# A minibinder for a Staphylococcus MerR family transcriptional regulator

Target, the MerR family regulator: MKQQFNPKDIANITGVSTRTLHYYHEIGLLIPNQVYEQGYRSYNMENLIKLQHILFLRALELTLEEIKQYFESTINEKIKYSVHVMKLF

Starting binder: SSKRKELILIMDEIHEILQEAYMEVQEEYEEAVEEAREEFEEYEEEDDEEEEEEEDEIEDILFSALLQGLSQINQIFIGIIKLAIKLLQ

The predicted pose of the binder on its target:
């Protein structure tokens, strides 16, 4: 699970332009796994999976703000489940 | 709207299947790379430039196959999402 992709690889896989990837990084929607000192971005598999999730939500015409809220609510629900399971032990 | 929420739920299930498919392709790629590296290490001769160039070429081919596999999965799931949107409108 340590495979790294540069922006061109991600664009090749998903059809998303590298400009869009940079914009998603600037607004905090998709943060690459690593940013090198020269500004080169490296994405991992988790980044790719999340990008695809973003693209699906965009196809449903969600705004970028709605997509941010979607990810925030999903994280909160997973945390609640983990806490409930721990209490049963 | 209620149709939009329904589409999001369906999209979430489709996305989970895409995630599993991505992980399977990644695992097959990692196994193929490991097998290639082990095959080259079985030679008793010392490393030389010709052998290292051959190993690098094989690993480049395997990485290209990874990108193609991820891209093909992406194309299939984009099609499924577009179909789901069409059927529920």

All structures and binding outcomes here are computed predictions, not laboratory measurements.

## Helix 1 and its partner helix

The first variant combines M11T and H15Y, and is predicted to bind far more weakly than the starting design. Binder M11 lies against target H53, F56, L57 and L60, whereas the shorter threonine reaches only F56. Tyrosine at 15 still touches target I49 and H53 but loses histidine's hydrogen bonding. Stripping methionine from a largely hydrophobic patch is a plausible cause, though either mutation could contribute.

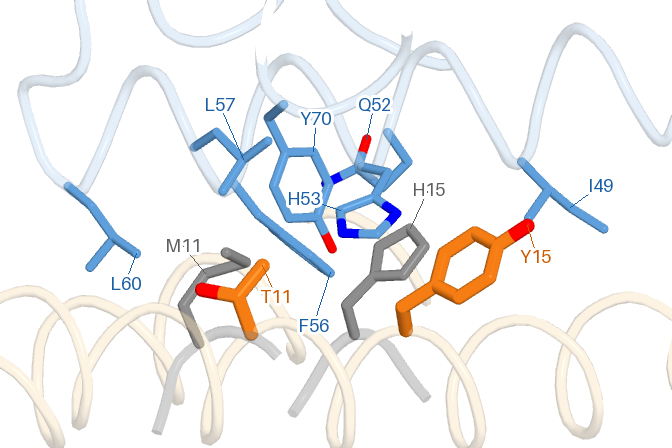
H15Y and M11T near target H53, F56 and L60, with old side chains gray, new ones orange and target residues blue. The close-ups each come from a single predicted structure, whose polar contacts are dashed; the text goes by what most predictions agree on, which may be fewer bonds.

Q19F with L67K is expected to reduce affinity. Phenylalanine at 19 touches target I49, just as glutamine does. On helix 2, lysine at 67 gains a salt bridge to target D9 but gives up leucine's contact with F5. The charge pair may not repay the lost hydrophobic packing.

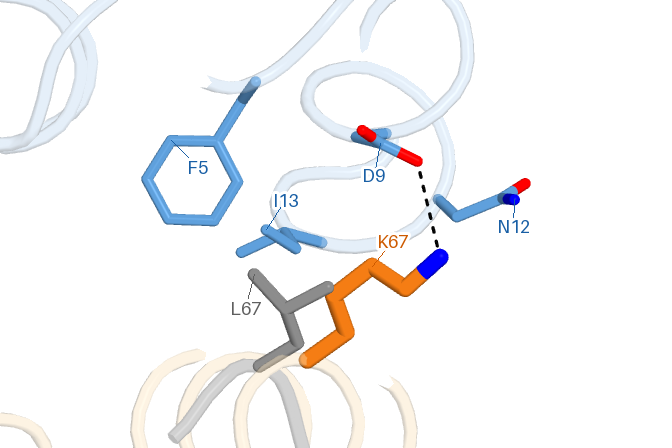
L67K beside target F5, D9 and I13.

R4K with L18N leaves predicted binding about the same. Lysine at 4 stays against target L62, without arginine's salt bridge to E66 or hydrogen bond to the E61 backbone. Asparagine at 18 leaves target Q52 but retains F56. Those polar links at position 4 appear dispensable, and the starting design remains the reference.

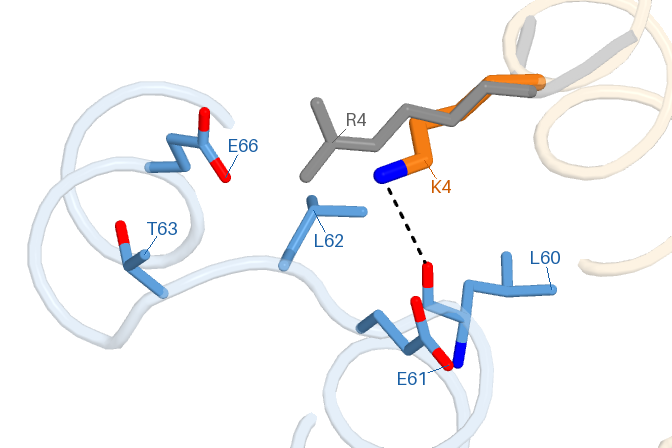
R4K near target E61, L62 and E66.

H15T with I78T is predicted to stabilize the complex. Threonine at 15 touches only target H53, giving up histidine's hydrogen bonding and its packing on I49 and F56. Position 78, previously without a steady contact, now grazes target Q52. Binder I8, I14 and S71 find new contacts with target Y70, F56 and I13, respectively, so a smaller residue at 15 may let the helices settle differently. Both mutations carry forward in the best design so far.

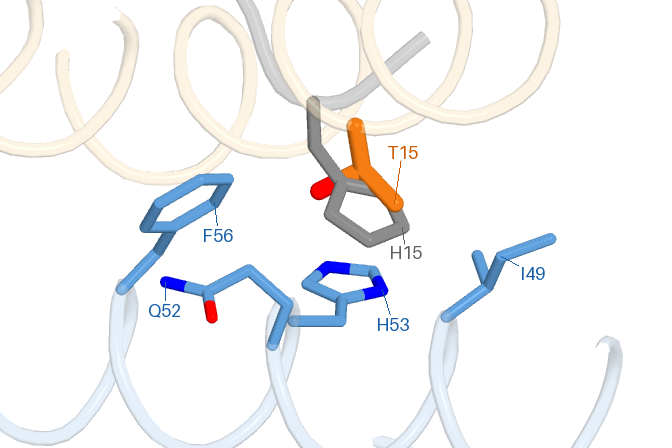
H15T beside target I49, H53 and F56.

Adding D12V and E30A is predicted to weaken binding. Aspartate at 12 sits by target H53 and Y70, which valine only skims and cannot hydrogen-bond with. Alanine at 30 loses a faint contact with target M1. A nonpolar residue may suit these polar neighbors of position 12 poorly.

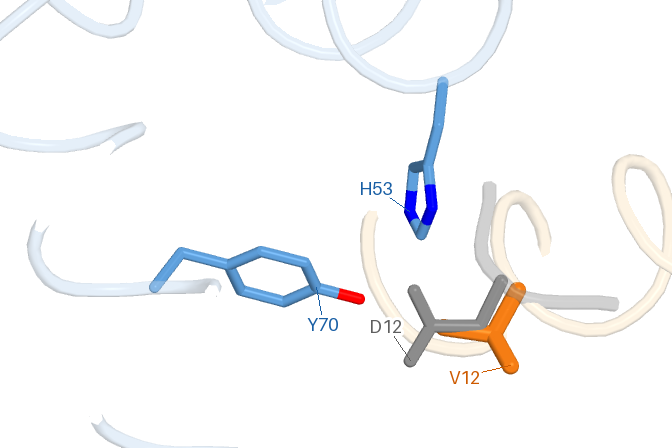
D12V next to target H53 and Y70.

The variant carrying Q19K and Y22N is predicted to bind more tightly. Lysine at 19 preserves the contact with target I49. Tyrosine at 22 spreads over target M45, L48 and I49, while asparagine keeps M45 and adds a hydrogen bond to Q52. That bond may help, although the two mutations are not tested apart. This becomes the best design so far, now with four mutations.

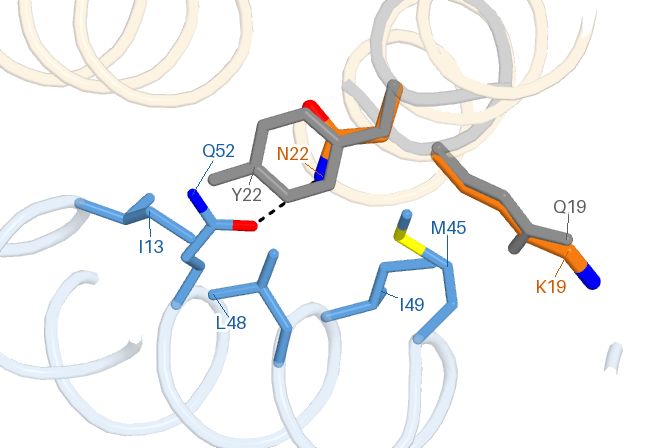
Y22N and Q19K near target M45, I49 and Q52.

## Around target F56, F5 and I13

L18A with F63W is predicted to destabilize the complex greatly. Binder L18 rests on target Q52 and F56, and alanine is too short to hold either. Tryptophan at 63 keeps target F5 but loses Q3 and D9. Binder M11 also leaves target F56, so thinner packing around that ring may be the problem.

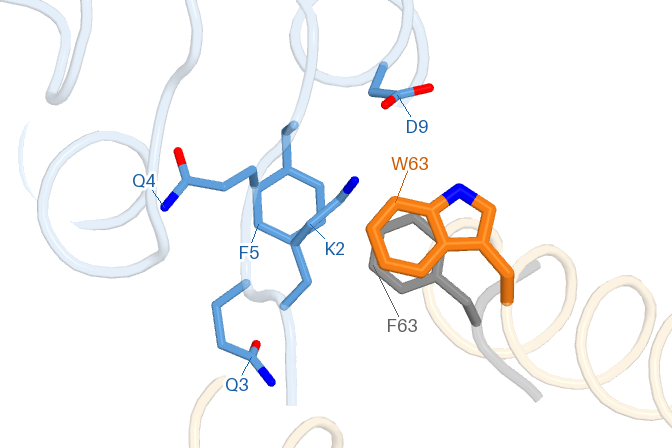
F63W beside target Q3, F5 and D9.

With S71A and N74H, expected affinity is essentially unchanged. Alanine at 71 touches target I13 as serine does. Histidine at 74 keeps asparagine's hydrogen bond to target Q52 and moves the backbone hydrogen bond from I13 to T14. One polar side chain seems able to replace another here, but neither mutation is kept.

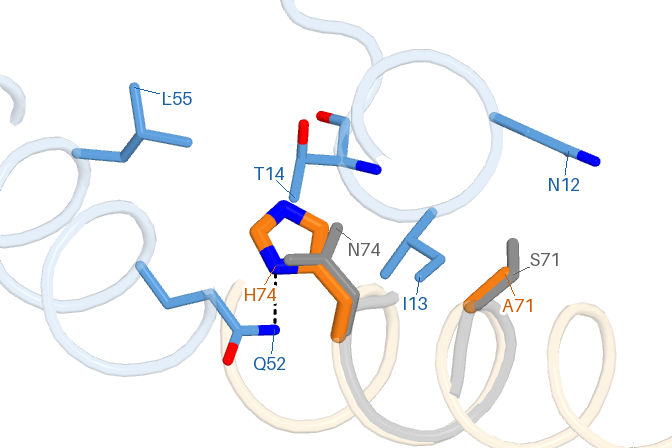
N74H and S71A near target I13, T14 and Q52.

D12I with L18H is expected to reduce affinity sharply. Isoleucine at 12 only brushes target Y70, and binder I8 loses target L57 and Y70. Histidine at 18 retains both target Q52 and F56, so contact alone is evidently not enough. The result resembles that of D12V, though a polar ring at 18 could also be costly.

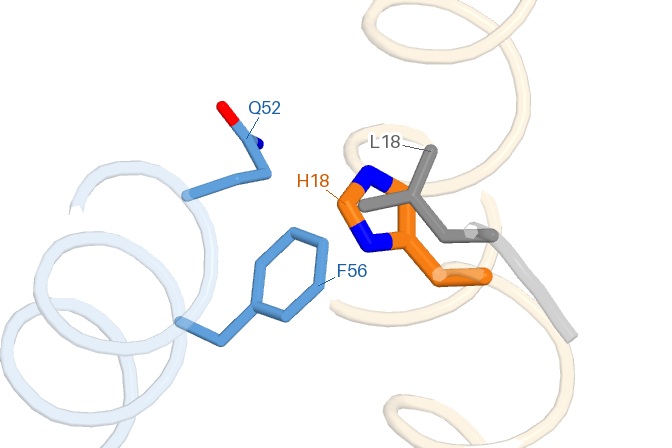
L18H against target Q52 and F56.

D12E paired with F63W makes little difference to predicted binding and is not retained. Glutamate at 12, longer than aspartate, reaches target Y70 and hydrogen-bonds to it. Tryptophan at 63 again touches only target F5. Its tolerance here points to L18A as the likelier cause of the earlier loss, unless glutamate is compensating.

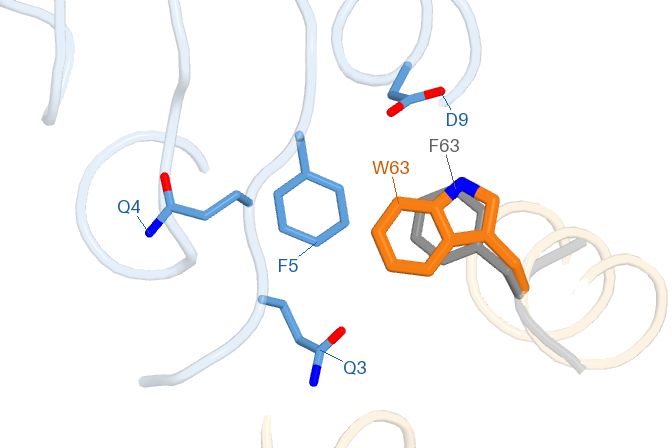
F63W near target Q3, F5 and D9.

S71A with F77Y is also predicted to bind about as well as the best design so far, which stays in place. Alanine again preserves the contact with target I13, suggesting that serine's hydroxyl is unnecessary. Either aromatic ring at 77 only grazes target F56.

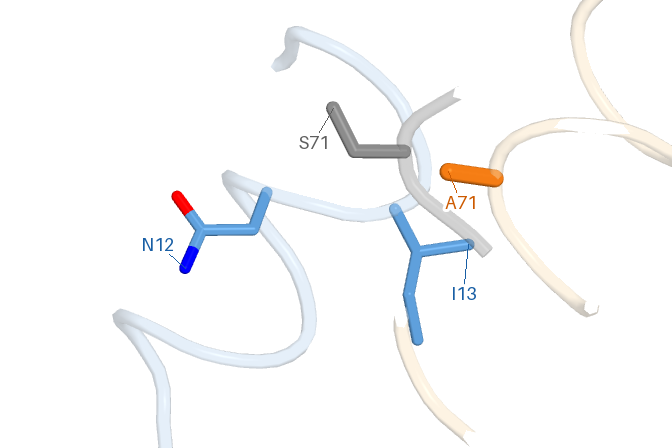
S71A beside target N12 and I13.

Combining L18A and L67I gives much weaker predicted binding. Isoleucine at 67 keeps leucine's target partners F5, D9 and I13. Alanine at 18 again loses target Q52 and F56, while binder M11 comes off F56 and binder N74 loses its hydrogen bond to Q52. A large loss with different partner mutations strengthens the case against alanine at 18.

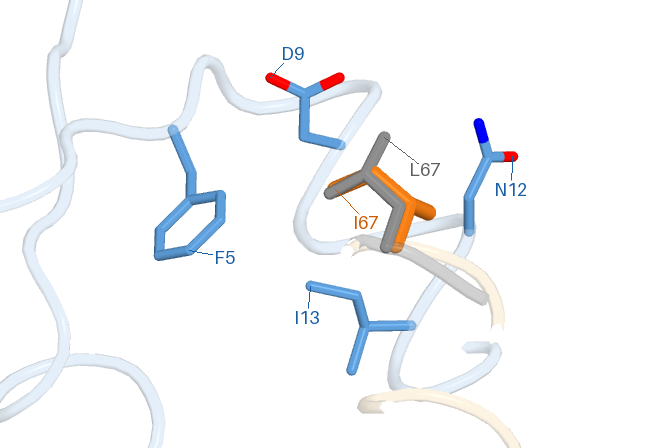
L67I among target F5, D9 and I13.

L18S with F63L is expected to lower affinity substantially. Serine at 18 hydrogen-bonds to target Q52 but no longer reaches F56. Leucine at 63 loses target F5 and D9 and hardly meets Q3. Both mutations withdraw packing from an aromatic ring, which one small polar side chain probably cannot make up for.

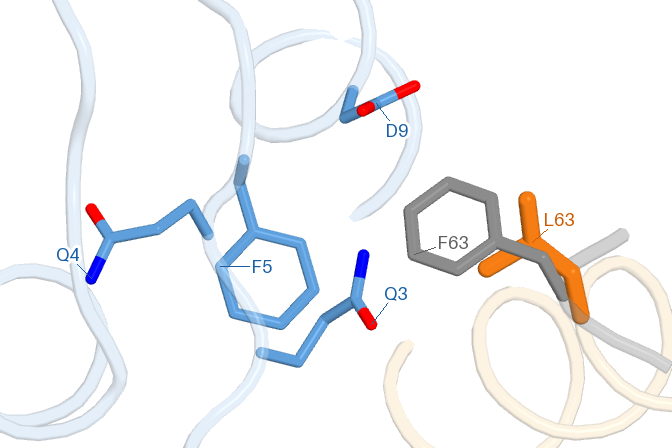
F63L near target Q3, F5 and D9.

K19R with L70M has no clear effect on predicted stability, so neither carries forward. Arginine at 19 keeps target I49 and adds a salt bridge to E46. Methionine at 70 covers target F5, I13 and M45, as leucine does. The salt bridge may be worth little when exposed to water, or be offset by binder N22 losing its hydrogen bond to target Q52.

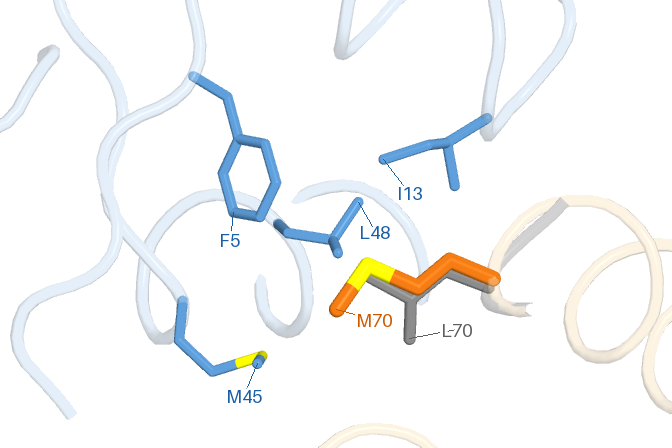
L70M among target F5, I13 and M45.

## The helix ends and position 67

L7V with I81M is predicted to bind far more weakly. Valine at 7 still touches target L60, and methionine at 81 still touches target F56, so the contacts do not explain the loss. Side-chain shape may matter at either position.

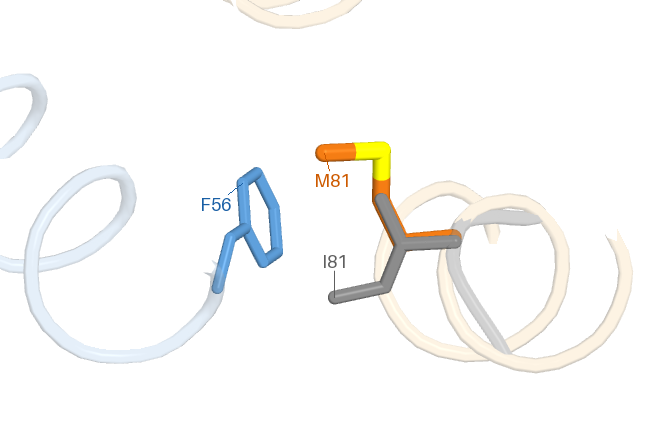
I81M beside target F56, with the old binder laid onto the new pose.

R4V with I81Y is predicted to destabilize the complex markedly. Valine at 4 loses arginine's contact with target L62 and salt bridge to E66, meeting M86 instead. Binder I8 also leaves target L57 and L62. Tyrosine at 81 stays on target F56, but its bulk may shift the helices. Since R4K shows no predicted penalty, the missing salt bridge alone is an unlikely explanation.

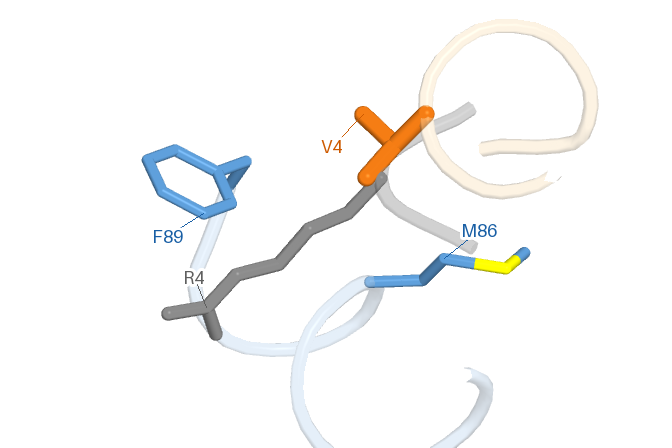
R4V near target M86 and F89, with the old binder laid onto the new pose.

For L67N with I81Y, expected affinity falls steeply. Asparagine at 67 hydrogen-bonds to target D9 and keeps I13 but, like lysine, loses F5. Tyrosine at 81 touches target F56, while binder M11 loses that contact. Either mutation could be responsible, although every replacement of I81 accompanies a large predicted loss.

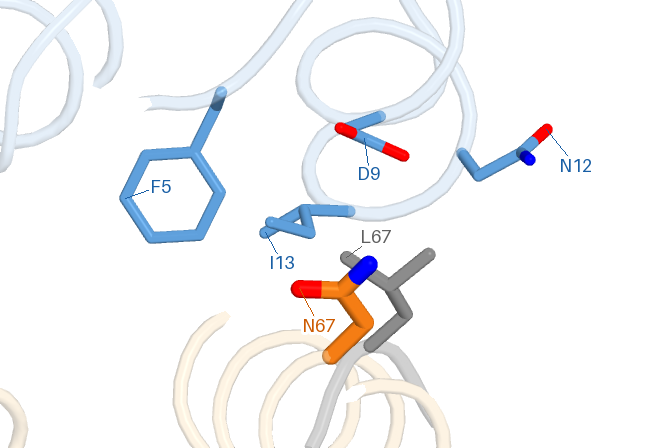
L67N beside target F5, D9 and I13.

## The interface as a whole

The best design overall carries H15T, Q19K, Y22N and I78T. It has a confidently modelled interface and is predicted to bind more tightly than the starting design.

Final sequence: SSKRKELILIMDEITEILKEANMEVQEEYEEAVEEAREEFEEYEEEDDEEEEEEEDEIEDILFSALLQGLSQINQIFTGIIKLAIKLLQ

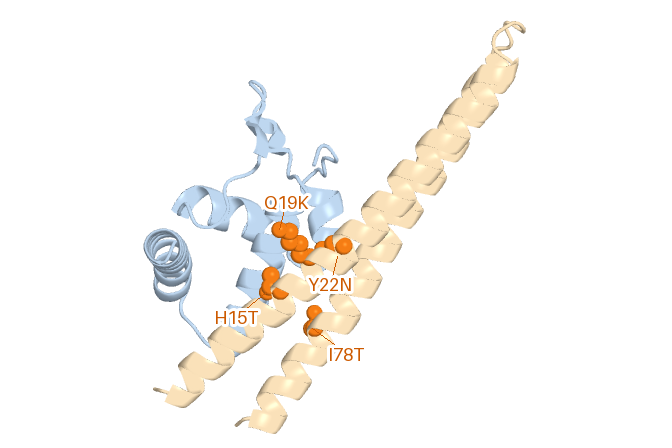
The final complex, with the target pale blue, the binder pale orange and side chains that differ from the start as orange spheres.

The predictions favor hydrophobic coverage of two target patches. Binder L7, I8, M11, L18, I81 and I85 cover the patch formed by target F56, L57, A59, L60 and L62. Binder F63, L66, L67 and L70 cover the region around target F5 and I13, with tryptophan apparently tolerated at 63 and methionine at 70.

Between these patches, the predictions favor compact polar residues: threonine at 15 against target H53, and asparagine at 22 and asparagine or histidine at 74 to hydrogen-bond with target Q52. Lysine or arginine suits position 19 over target I49, and an acidic residue suits position 12 near target Y70.

Because the mutations come in pairs, the cautions are inferences. The predictions argue against shortening M11, placing alanine or serine at 18, putting branched hydrophobic residues at 12, making position 67 polar, or replacing I81 with methionine or tyrosine. Above all, they disfavor giving up packing on target F5 or F56 for a new hydrogen bond or salt bridge.